Scientist: The target is a cytosolic protein from Aneurinibacillus, with this sequence: MSQHGDWTFLYDHKEETTTRYVSFIGEEGRYDIAIIKTKNFYGKSLVLNILTHRMAILGQKDLDEPGYLEEAFNMTEEEANELREFLRLSI

The starting design is a 90-residue minibinder: SLEEVKKEFASALKRILEYHAKRNKIVDLEEFLENASDEDVYEYYEKNPEKVAGILLSAAILVQSGVVSKEFKELYEEVIDLLAEIKRAQ

Predicted structure:
Amino acid sequence: MSQHGDWTFLYDHKEETTTRYVSFIGEEGRYDIAIIKTKNFYGKSLVLNILTHRMAILGQKDLDEPGYLEEAFNMTEEEANELREFLRLSI
Amino acid sequence: SLEEVKKEFASALKRILEYHAKRNKIVDLEEFLENASDEDVYEYYEKNPEKVAGILLSAAILVQSGVVSKEFKELYEEVIDLLAEIKRAQ
Repeated sequence: MSQHGDWTFLYDHKEETTTRYVSFIGEEGRYDIAIIKTKNFYGKSLVLNILTHRMAILGQKDLDEPGYLEEAFNMTEEEANELREFLRLSI
Repeated sequence: SLEEVKKEFASALKRILEYHAKRNKIVDLEEFLENASDEDVYEYYEKNPEKVAGILLSAAILVQSGVVSKEFKELYEEVIDLLAEIKRAQ
């Protein structure tokens, strides 16, 4: 027990991950994302949108859910459809 | 008391675990939770601390991204507050 550094950890664990950083330009926009593969999400990936600082935990089923990417990333339907097609091949 | 806090934590955590199991189609977890007591859920947490941490991180991300209800956000915040109380007492 320490009187200095009085952090109370709710959780604190480490994981080695594979992270893919990609920037691409499509018809609807530019997408700068990080895709983090982790065992903590039952085979899903953590996807971070670097430009907007939004993130989501995504598996193939989540990609198919209508409106999900739009809301999670605050994107238009057109932008989300474009990102969805890329992510289907990448997660 | 700490035991009352642990019971409240387990009860609230059960609801987050139920959401997680249903959304991700984790049949074994759904079946476990169906008849789990607060004591059973707290034991699950103790035996699976990294798994529960991952589920709570997932919940944090869902809340941040706005894809879950206000009720789920409030439940998540309750679980976090109770867990913090437990950890400060240890």

How does it sit?

Colleague: Binder helix 4 lies across target Tyr11, His13, Phe41 and the strand from Arg54 to Ile57. Helix 1 meets target Tyr42 and a charged patch containing Lys44, Asp62 and Glu65, while helix 5 covers target Thr8 and Leu10. All structures and outcomes here are a model's predictions, presumably reasonable but not measured.

Scientist: The first variant has aspartate in place of Asn24, phenylalanine in place of Ile55 and methionine in place of Leu57. Asn24 hydrogen-bonds to target Lys44, Leu57 touches target Phe41, and Ile55 has no steady partner. What's the verdict?

Colleague: Favourable: predicted binding improves, so this becomes the parent sequence. Asp24 forms a salt bridge with target Lys44, Phe55 meets target Tyr42, and Met57 adds target Tyr11 and Asn40. Binder His20 leaves target Tyr42, but charge pairing and broader packing probably compensate.

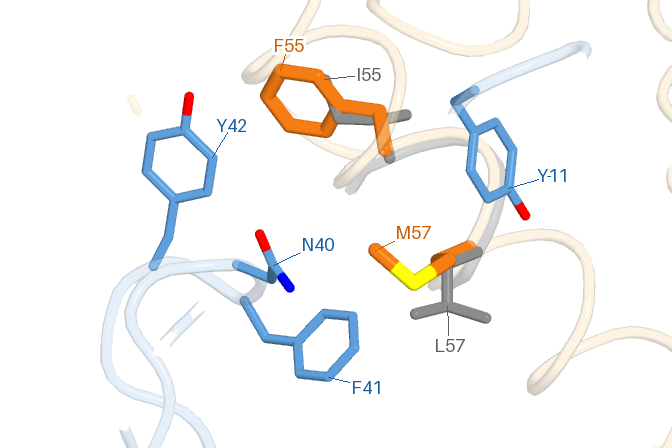
Met57 and Phe55 near target Tyr11, Asn40, Phe41 and Tyr42, with old side chains gray, new ones orange and target residues blue. The close-ups each come from a single predicted structure, whose polar contacts are dashed; the text follows the consensus of the predictions, so the two can differ.

Scientist: Take asparagine in place of Arg23, serine in place of Ala53, leucine in place of Met57 and lysine in place of Glu78. Arg23 pairs with target Asp62 and Glu65, Ala53 and Met57 share target Tyr11, and Glu78 lacks steady contacts. How does recognition fare?

Colleague: Predicted recognition suffers badly, and no reliable pose emerges. Losing salt bridges while disturbing nonpolar packing could explain that.

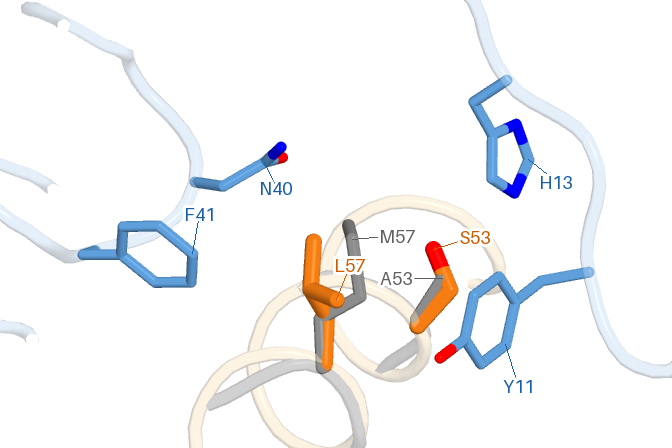
Leu57 and Ser53, overlaid on the parent's pose, near target Tyr11, His13, Asn40 and Phe41.

Scientist: Does alanine in place of Ser58, with methionine in place of Leu62, make a better binder? They rest on target Phe41 and graze target Tyr68, respectively.

Colleague: Yes, by prediction, and both carry forward. Those contacts persist, and binder Ser65 gains a hydrogen bond to the backbone of target Met55. Alanine favours helices and may suit an aromatic neighbour better than a hydroxyl does.

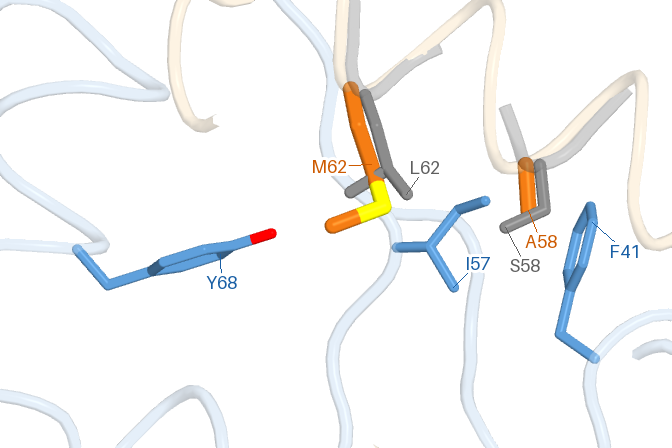
Ala58 and Met62 with target Phe41, Ile57 and Tyr68.

Scientist: Consider tyrosine in place of Arg23, asparagine in place of Glu50, and leucine in place of both Ala53 and Gly54. Besides the salt bridges, these positions contact target His13, Tyr11 and, faintly, Asn40 and Phe41. Is association weakened or strengthened?

Colleague: Greatly weakened in the prediction, with no dependable pose. The charge pairing is gone, and two leucines may crowd helix 4 off the target.

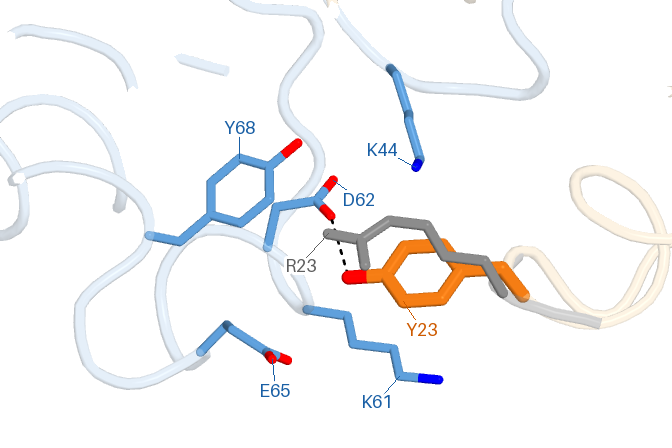
Tyrosine in place of Arg23, with target Lys44, Lys61, Asp62, Glu65 and Tyr68.

Scientist: How is the favourability of binding affected by methionine in place of Phe55, on target Tyr42, and aspartate in place of Arg88, on target Thr8?

Colleague: It is computed to be essentially unaffected, so the parent sequence stays. Met55 keeps the packing and Asp88 hydrogen-bonds to target Thr8. A sizeable nonaromatic side chain seems acceptable at 55.

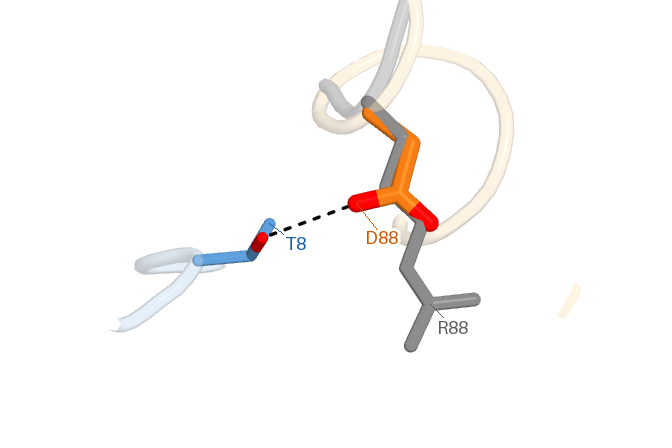
Aspartate in place of Arg88, beside target Thr8.

Scientist: What's the verdict on phenylalanine in place of Tyr44, aspartate in place of Glu50, glutamine in place of Lys87 and alanine in place of Arg88? The originals touch target Tyr42 (lightly), His13, Leu10 and Thr8, respectively.

Colleague: Unfavourable, with weaker predicted binding. Asp50 keeps its contact, but Phe44 has none, and Gln87 and Ala88 only skim the target. Shorter side chains probably loosen helix 5's hold.

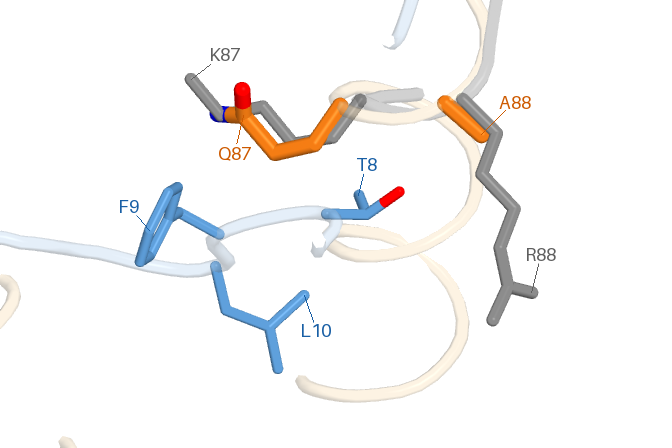
Gln87 and Ala88 near target Thr8, Phe9 and Leu10.

Scientist: Help me understand glutamine in place of both Arg23 and Lys51, tyrosine in place of Glu50, and valine in place of Leu83. Arg23 holds the acidic pair, Lys51 brushes target Tyr42, and the others contact target His13 and Leu10.

Colleague: Modelled recognition suffers. Tyr50 and Val83 keep their partners, but neither glutamine finds a steady one. The missing salt bridges likely outweigh new contacts from binder His20 and Ala58 to target Tyr42.

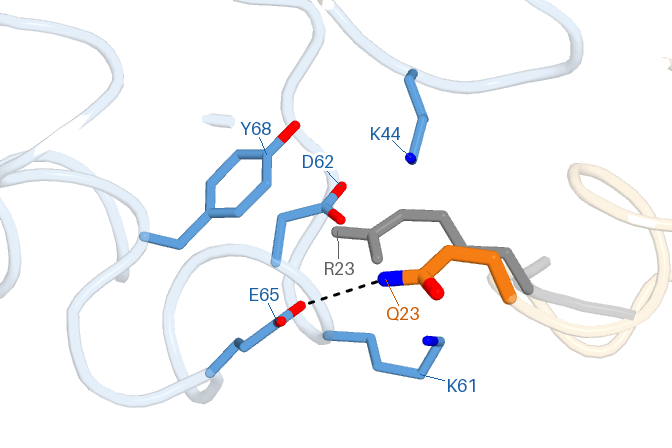
Glutamine in place of Arg23, with target Lys44, Lys61, Asp62, Glu65 and Tyr68.

Scientist: Suppose we have glycine in place of Asp24, alanine in place of Ile26, aspartate in place of Glu50 and tryptophan in place of Phe55. Asp24 pairs with target Lys44, Glu50 touches target His13, and the others share target Tyr42. A better binder?

Colleague: No, a worse one is predicted. Ala26 and Asp50 keep their partners and Trp55 adds target Phe41, but Gly24 gives up the salt bridge, a plausible cost.

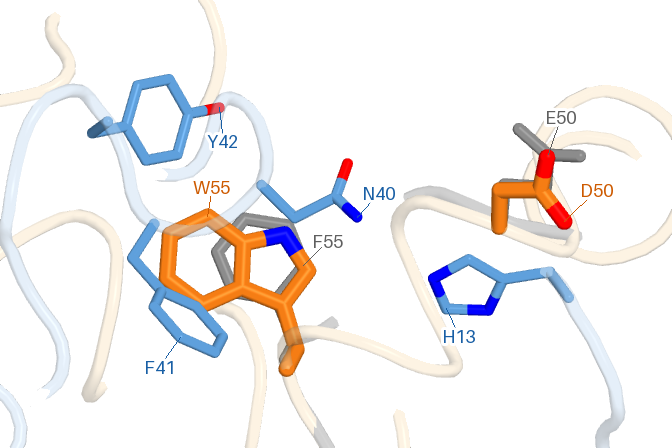
Asp50 and Trp55 with target His13, Asn40, Phe41 and Tyr42.

Scientist: Does phenylalanine in place of the salt-bridging Arg23, with isoleucine in place of Met57, on target Tyr11 and Phe41, weaken or strengthen association?

Colleague: The model says it weakens it. Ile57 retains both partners, while Phe23 manages only a backbone hydrogen bond to target Lys61. A neutral ring presumably cannot stand in for a cation beside two carboxylates.

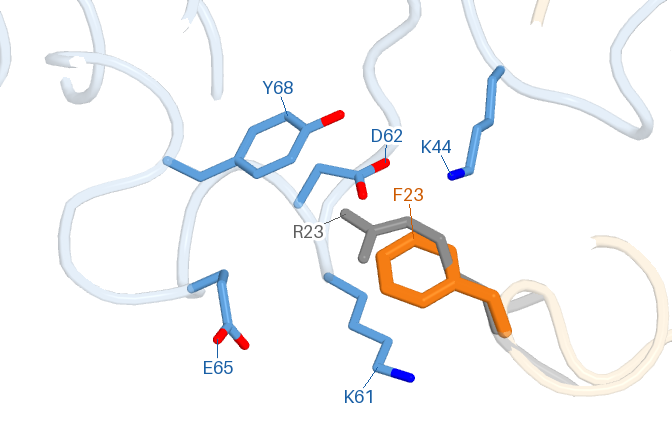
Phenylalanine in place of Arg23, with target Lys44, Lys61, Asp62, Glu65 and Tyr68.

Scientist: How does favourability respond to alanine in place of Phe55, leucine in place of Ser65 and isoleucine in place of Leu83? Phe55 covers target Tyr42, Ser65 hydrogen-bonds to target Arg54 and Met55, and Leu83 meets target Leu10.

Colleague: It drops sharply in the prediction, leaving no trustworthy pose. Leucine lacks serine's hydroxyl and may not fit against the strand, while alanine offers little packing surface.

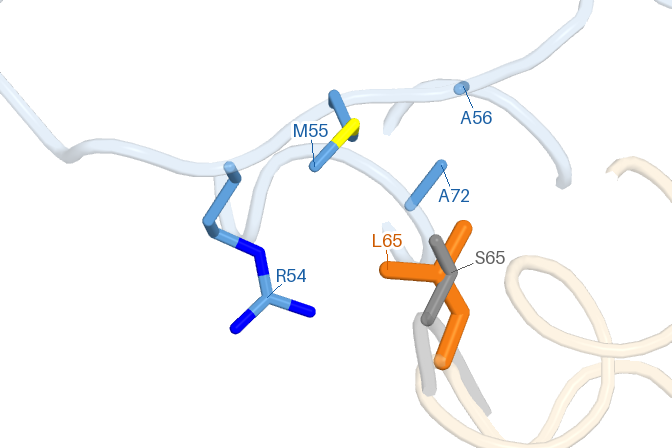
Leucine in place of Ser65, with target Arg54, Met55, Ala56 and Ala72.

Scientist: What's the verdict on serine in place of Arg23, at the acidic pair, and asparagine in place of Gly54, which skims target Asn40 and Phe41?

Colleague: Unfavourable: computed binding weakens. Asn54 packs against both and hydrogen-bonds to target His13, but Ser23 makes just a backbone hydrogen bond to target Lys61, and binder Arg88 leaves target Thr8. The gains apparently cannot repay the lost salt bridges.

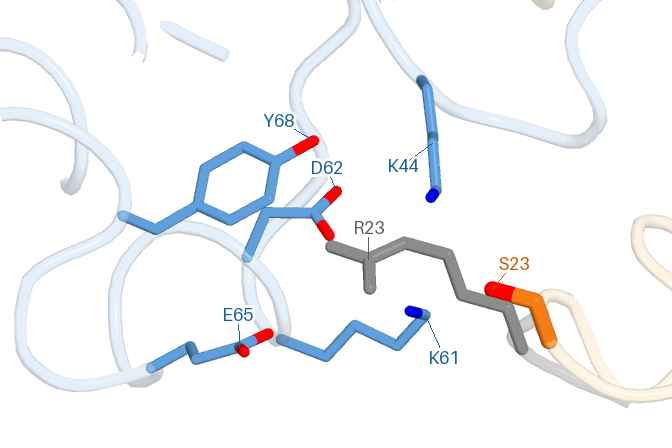
Serine in place of Arg23, with target Lys44, Lys61, Asp62, Glu65 and Tyr68.

Scientist: I wonder about leucine in place of Ile26, lysine in place of Glu50, isoleucine in place of Leu56 and serine in place of Ala59. The first three touch target Tyr42, His13 and, slightly, Tyr11; Ala59 has no steady partner.

Colleague: Predicted recognition improves, and all four join the parent sequence. Leu26 eases off target Tyr42, while binder His20 hydrogen-bonds to that tyrosine and Ala58 packs against it. The other substituted positions keep their contacts as before, so the gain may be indirect.

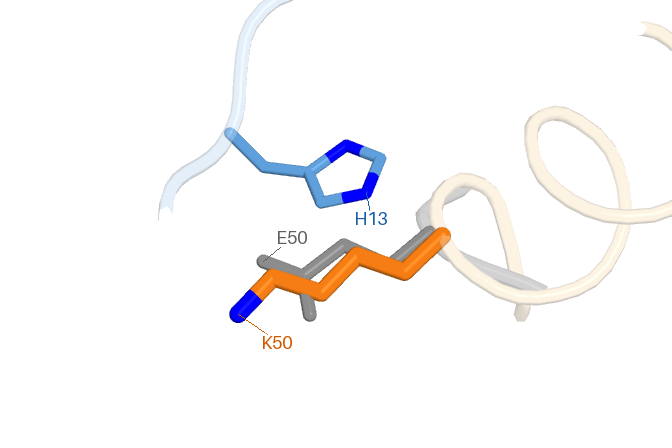
Lysine in place of Glu50, beside target His13.

Scientist: Do lysine in place of Arg23, tryptophan in place of Val67 and leucine in place of Ile80 make a better binder? Arg23 bridges both acids, Val67 nestles against target Tyr68, Glu71 and Ala72, and Ile80 meets target Leu10.

Colleague: No, the prediction is worse. Lys23 pairs only with target Asp62, Trp67 loses target Ala72, and Leu80 makes only slight contact. Binder Ser65 also loses its strand hydrogen bonds, perhaps displaced by tryptophan's bulk.

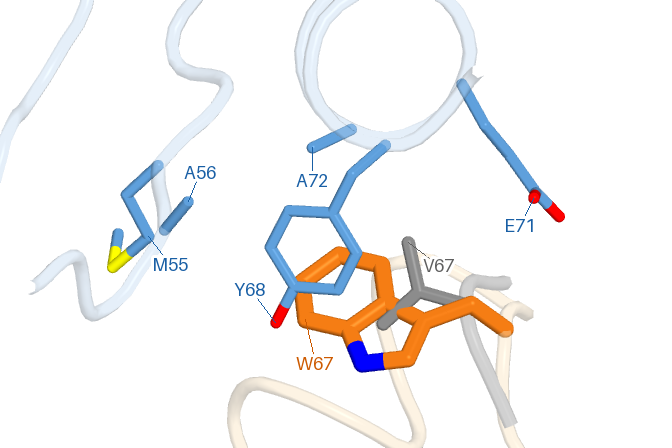
Tryptophan in place of Val67, with target Met55, Ala56, Tyr68, Glu71 and Ala72.

Scientist: Take arginine in place of Ile61, serine in place of Gly66 and threonine in place of Val67. Ile61 lies on target Met55, Ala56 and Ile57, Gly66 grazes target Glu71, and Val67 sits against the target helix. Weaker or stronger association?

Colleague: Weaker, as modelled. Arg61 hydrogen-bonds to the target backbone and Ser66 to target Glu71, but Arg61 approaches the like-charged target Arg54 and Thr67 hardly packs. Polar groups seem a poor exchange for nonpolar fit here.

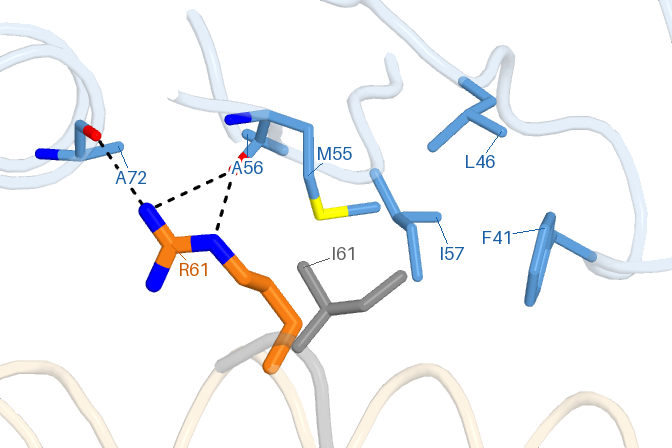
Arginine in place of Ile61, with target Phe41, Leu46, Met55, Ala56, Ile57 and Ala72.

Scientist: How is favourability affected by glycine in place of both Ala10 and Lys25, leucine in place of Ala12 and proline in place of Lys50? Only Lys50 has a steady partner, target His13.

Colleague: It is predicted to go up, making this the parent sequence. Pro50 keeps that contact and Gly25 brushes target Lys61. The contacts don't explain the gain, though proline might steady the start of helix 4.

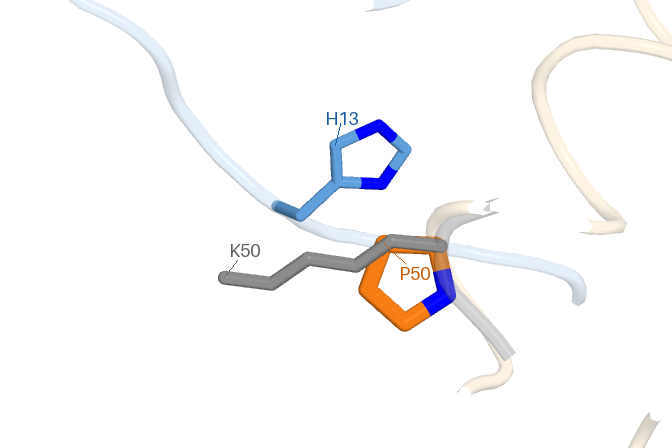
Proline in place of Lys50, beside target His13.

Scientist: What's the verdict on arginine in place of Ala53, leucine in place of Phe55, glycine in place of Val67 and serine in place of Ala84? They contact target Tyr11, Tyr42, the helix around Tyr68 and, marginally, Leu10.

Colleague: Very unfavourable, with much weaker predicted binding. Leu55 and Ser84 keep their partners, but Arg53 shifts to target His13 and Gly67 retains only a backbone hydrogen bond to target Glu71. Helix 1 loses contacts too, suggesting a widely disturbed fit.

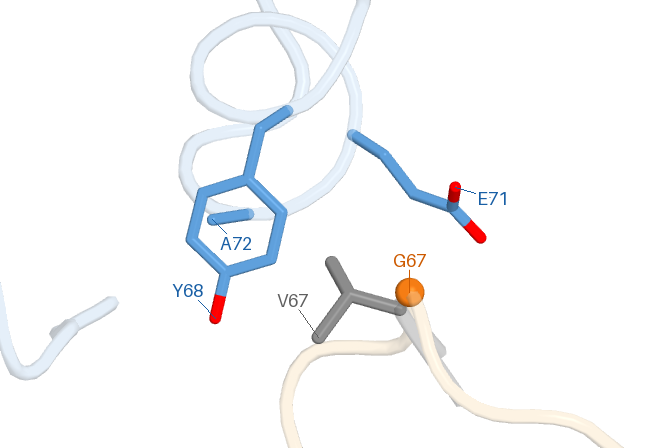
Glycine in place of Val67, with target Tyr68, Glu71 and Ala72.

Scientist: How is recognition affected by alanine in place of Phe55, on target Tyr42, and isoleucine in place of Val67, on target Tyr68, Glu71 and Ala72?

Colleague: It is expected to suffer. Ile67 keeps all three partners, but Ala55 scarcely reaches target Tyr42, which gains a backbone hydrogen bond from binder Lys51 yet loses binder His20 and Ala58. Position 55 probably needs bulk.

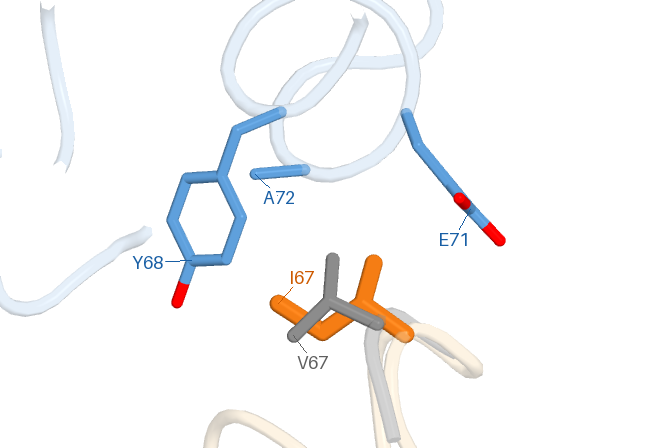
Isoleucine in place of Val67, with target Tyr68, Glu71 and Ala72.

Scientist: Does glycine in place of Ala53, on target Tyr11, with alanine in place of Leu83, on target Leu10, make a better binder?

Colleague: No, a worse one by prediction. Both contacts fade, although binder Ile56 moves onto target Tyr11. Less nonpolar surface is likely buried, and glycine may destabilise the helix.

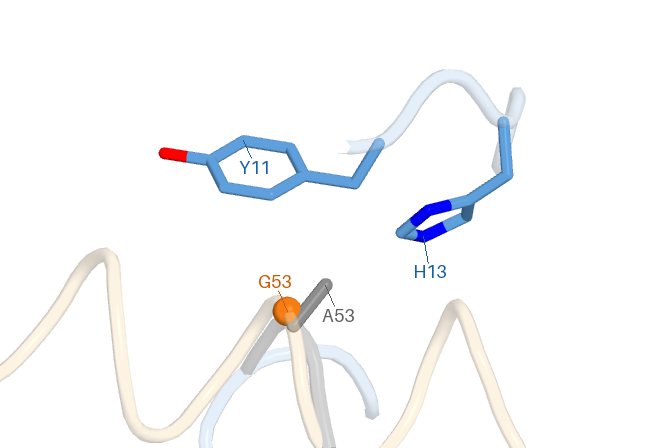
Glycine in place of Ala53, with target Tyr11 and His13.

Scientist: Consider alanine in place of Leu12, phenylalanine in place of His20 and serine in place of Arg23. Leu12 lacks steady contacts, His20 hydrogen-bonds to target Tyr42, and Arg23 holds the acids. Is association weakened or strengthened?

Colleague: Weakened, the model suggests. Phe20 packs against that tyrosine without hydrogen bonding, and Ser23 merely grazes target Lys61. Both polar losses could contribute.

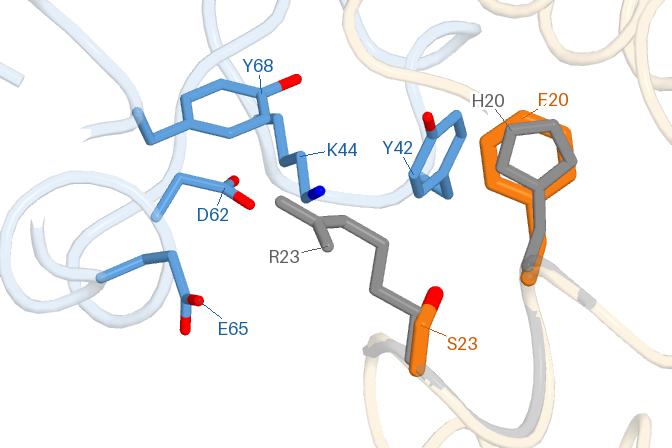
Ser23 and Phe20 with target Tyr42, Lys44, Asp62, Glu65 and Tyr68.

Scientist: Which design is best overall?

Colleague: The parent sequence that introduces Pro50, predicted to be far better than the start, with a confidently modelled interface: SLEEVKKEFGSLLKRILEYHAKRDGLVDLEEFLENASDEDVYEYYEKNPPKVAGFIMASAIMVQSGVVSKEFKELYEEVIDLLAEIKRAQ

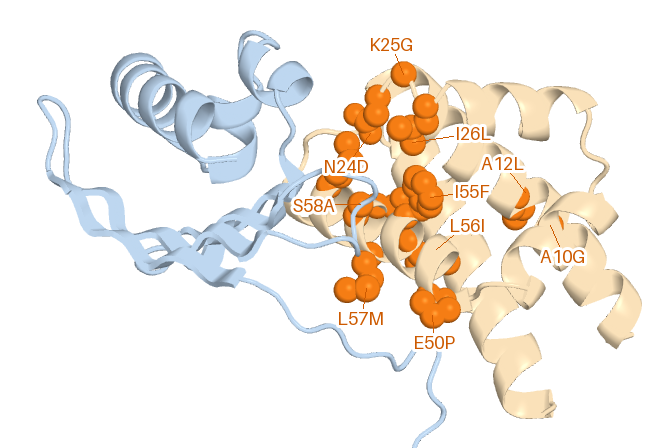
The final complex, with the target pale blue, the binder pale orange and side chains differing from the start as orange spheres.

Scientist: So what does this target want?

Colleague: Substitutions come in groups, so individual roles are inferred. The predictions favour binder Arg23 against target Asp62 and Glu65, Asp24 against target Lys44, and His20 hydrogen-bonding to target Tyr42.

Along helix 4, they favour small alanines at 53 and 58, phenylalanine or methionine at 55, and Met57 over the target's aromatic residues, with nonpolar Ile61 and hydrogen-bonding Ser65 against its strand. Position 50 is more permissive. Binder Val67 suits the target helix, and Ile80, Leu83 and Lys87 cover target Leu10.

They disfavour replacing Arg23, shrinking 55 or 83 to alanine, putting bulk at 53 or 65, and trading the nonpolar packing at 61 and 67 for polar contacts.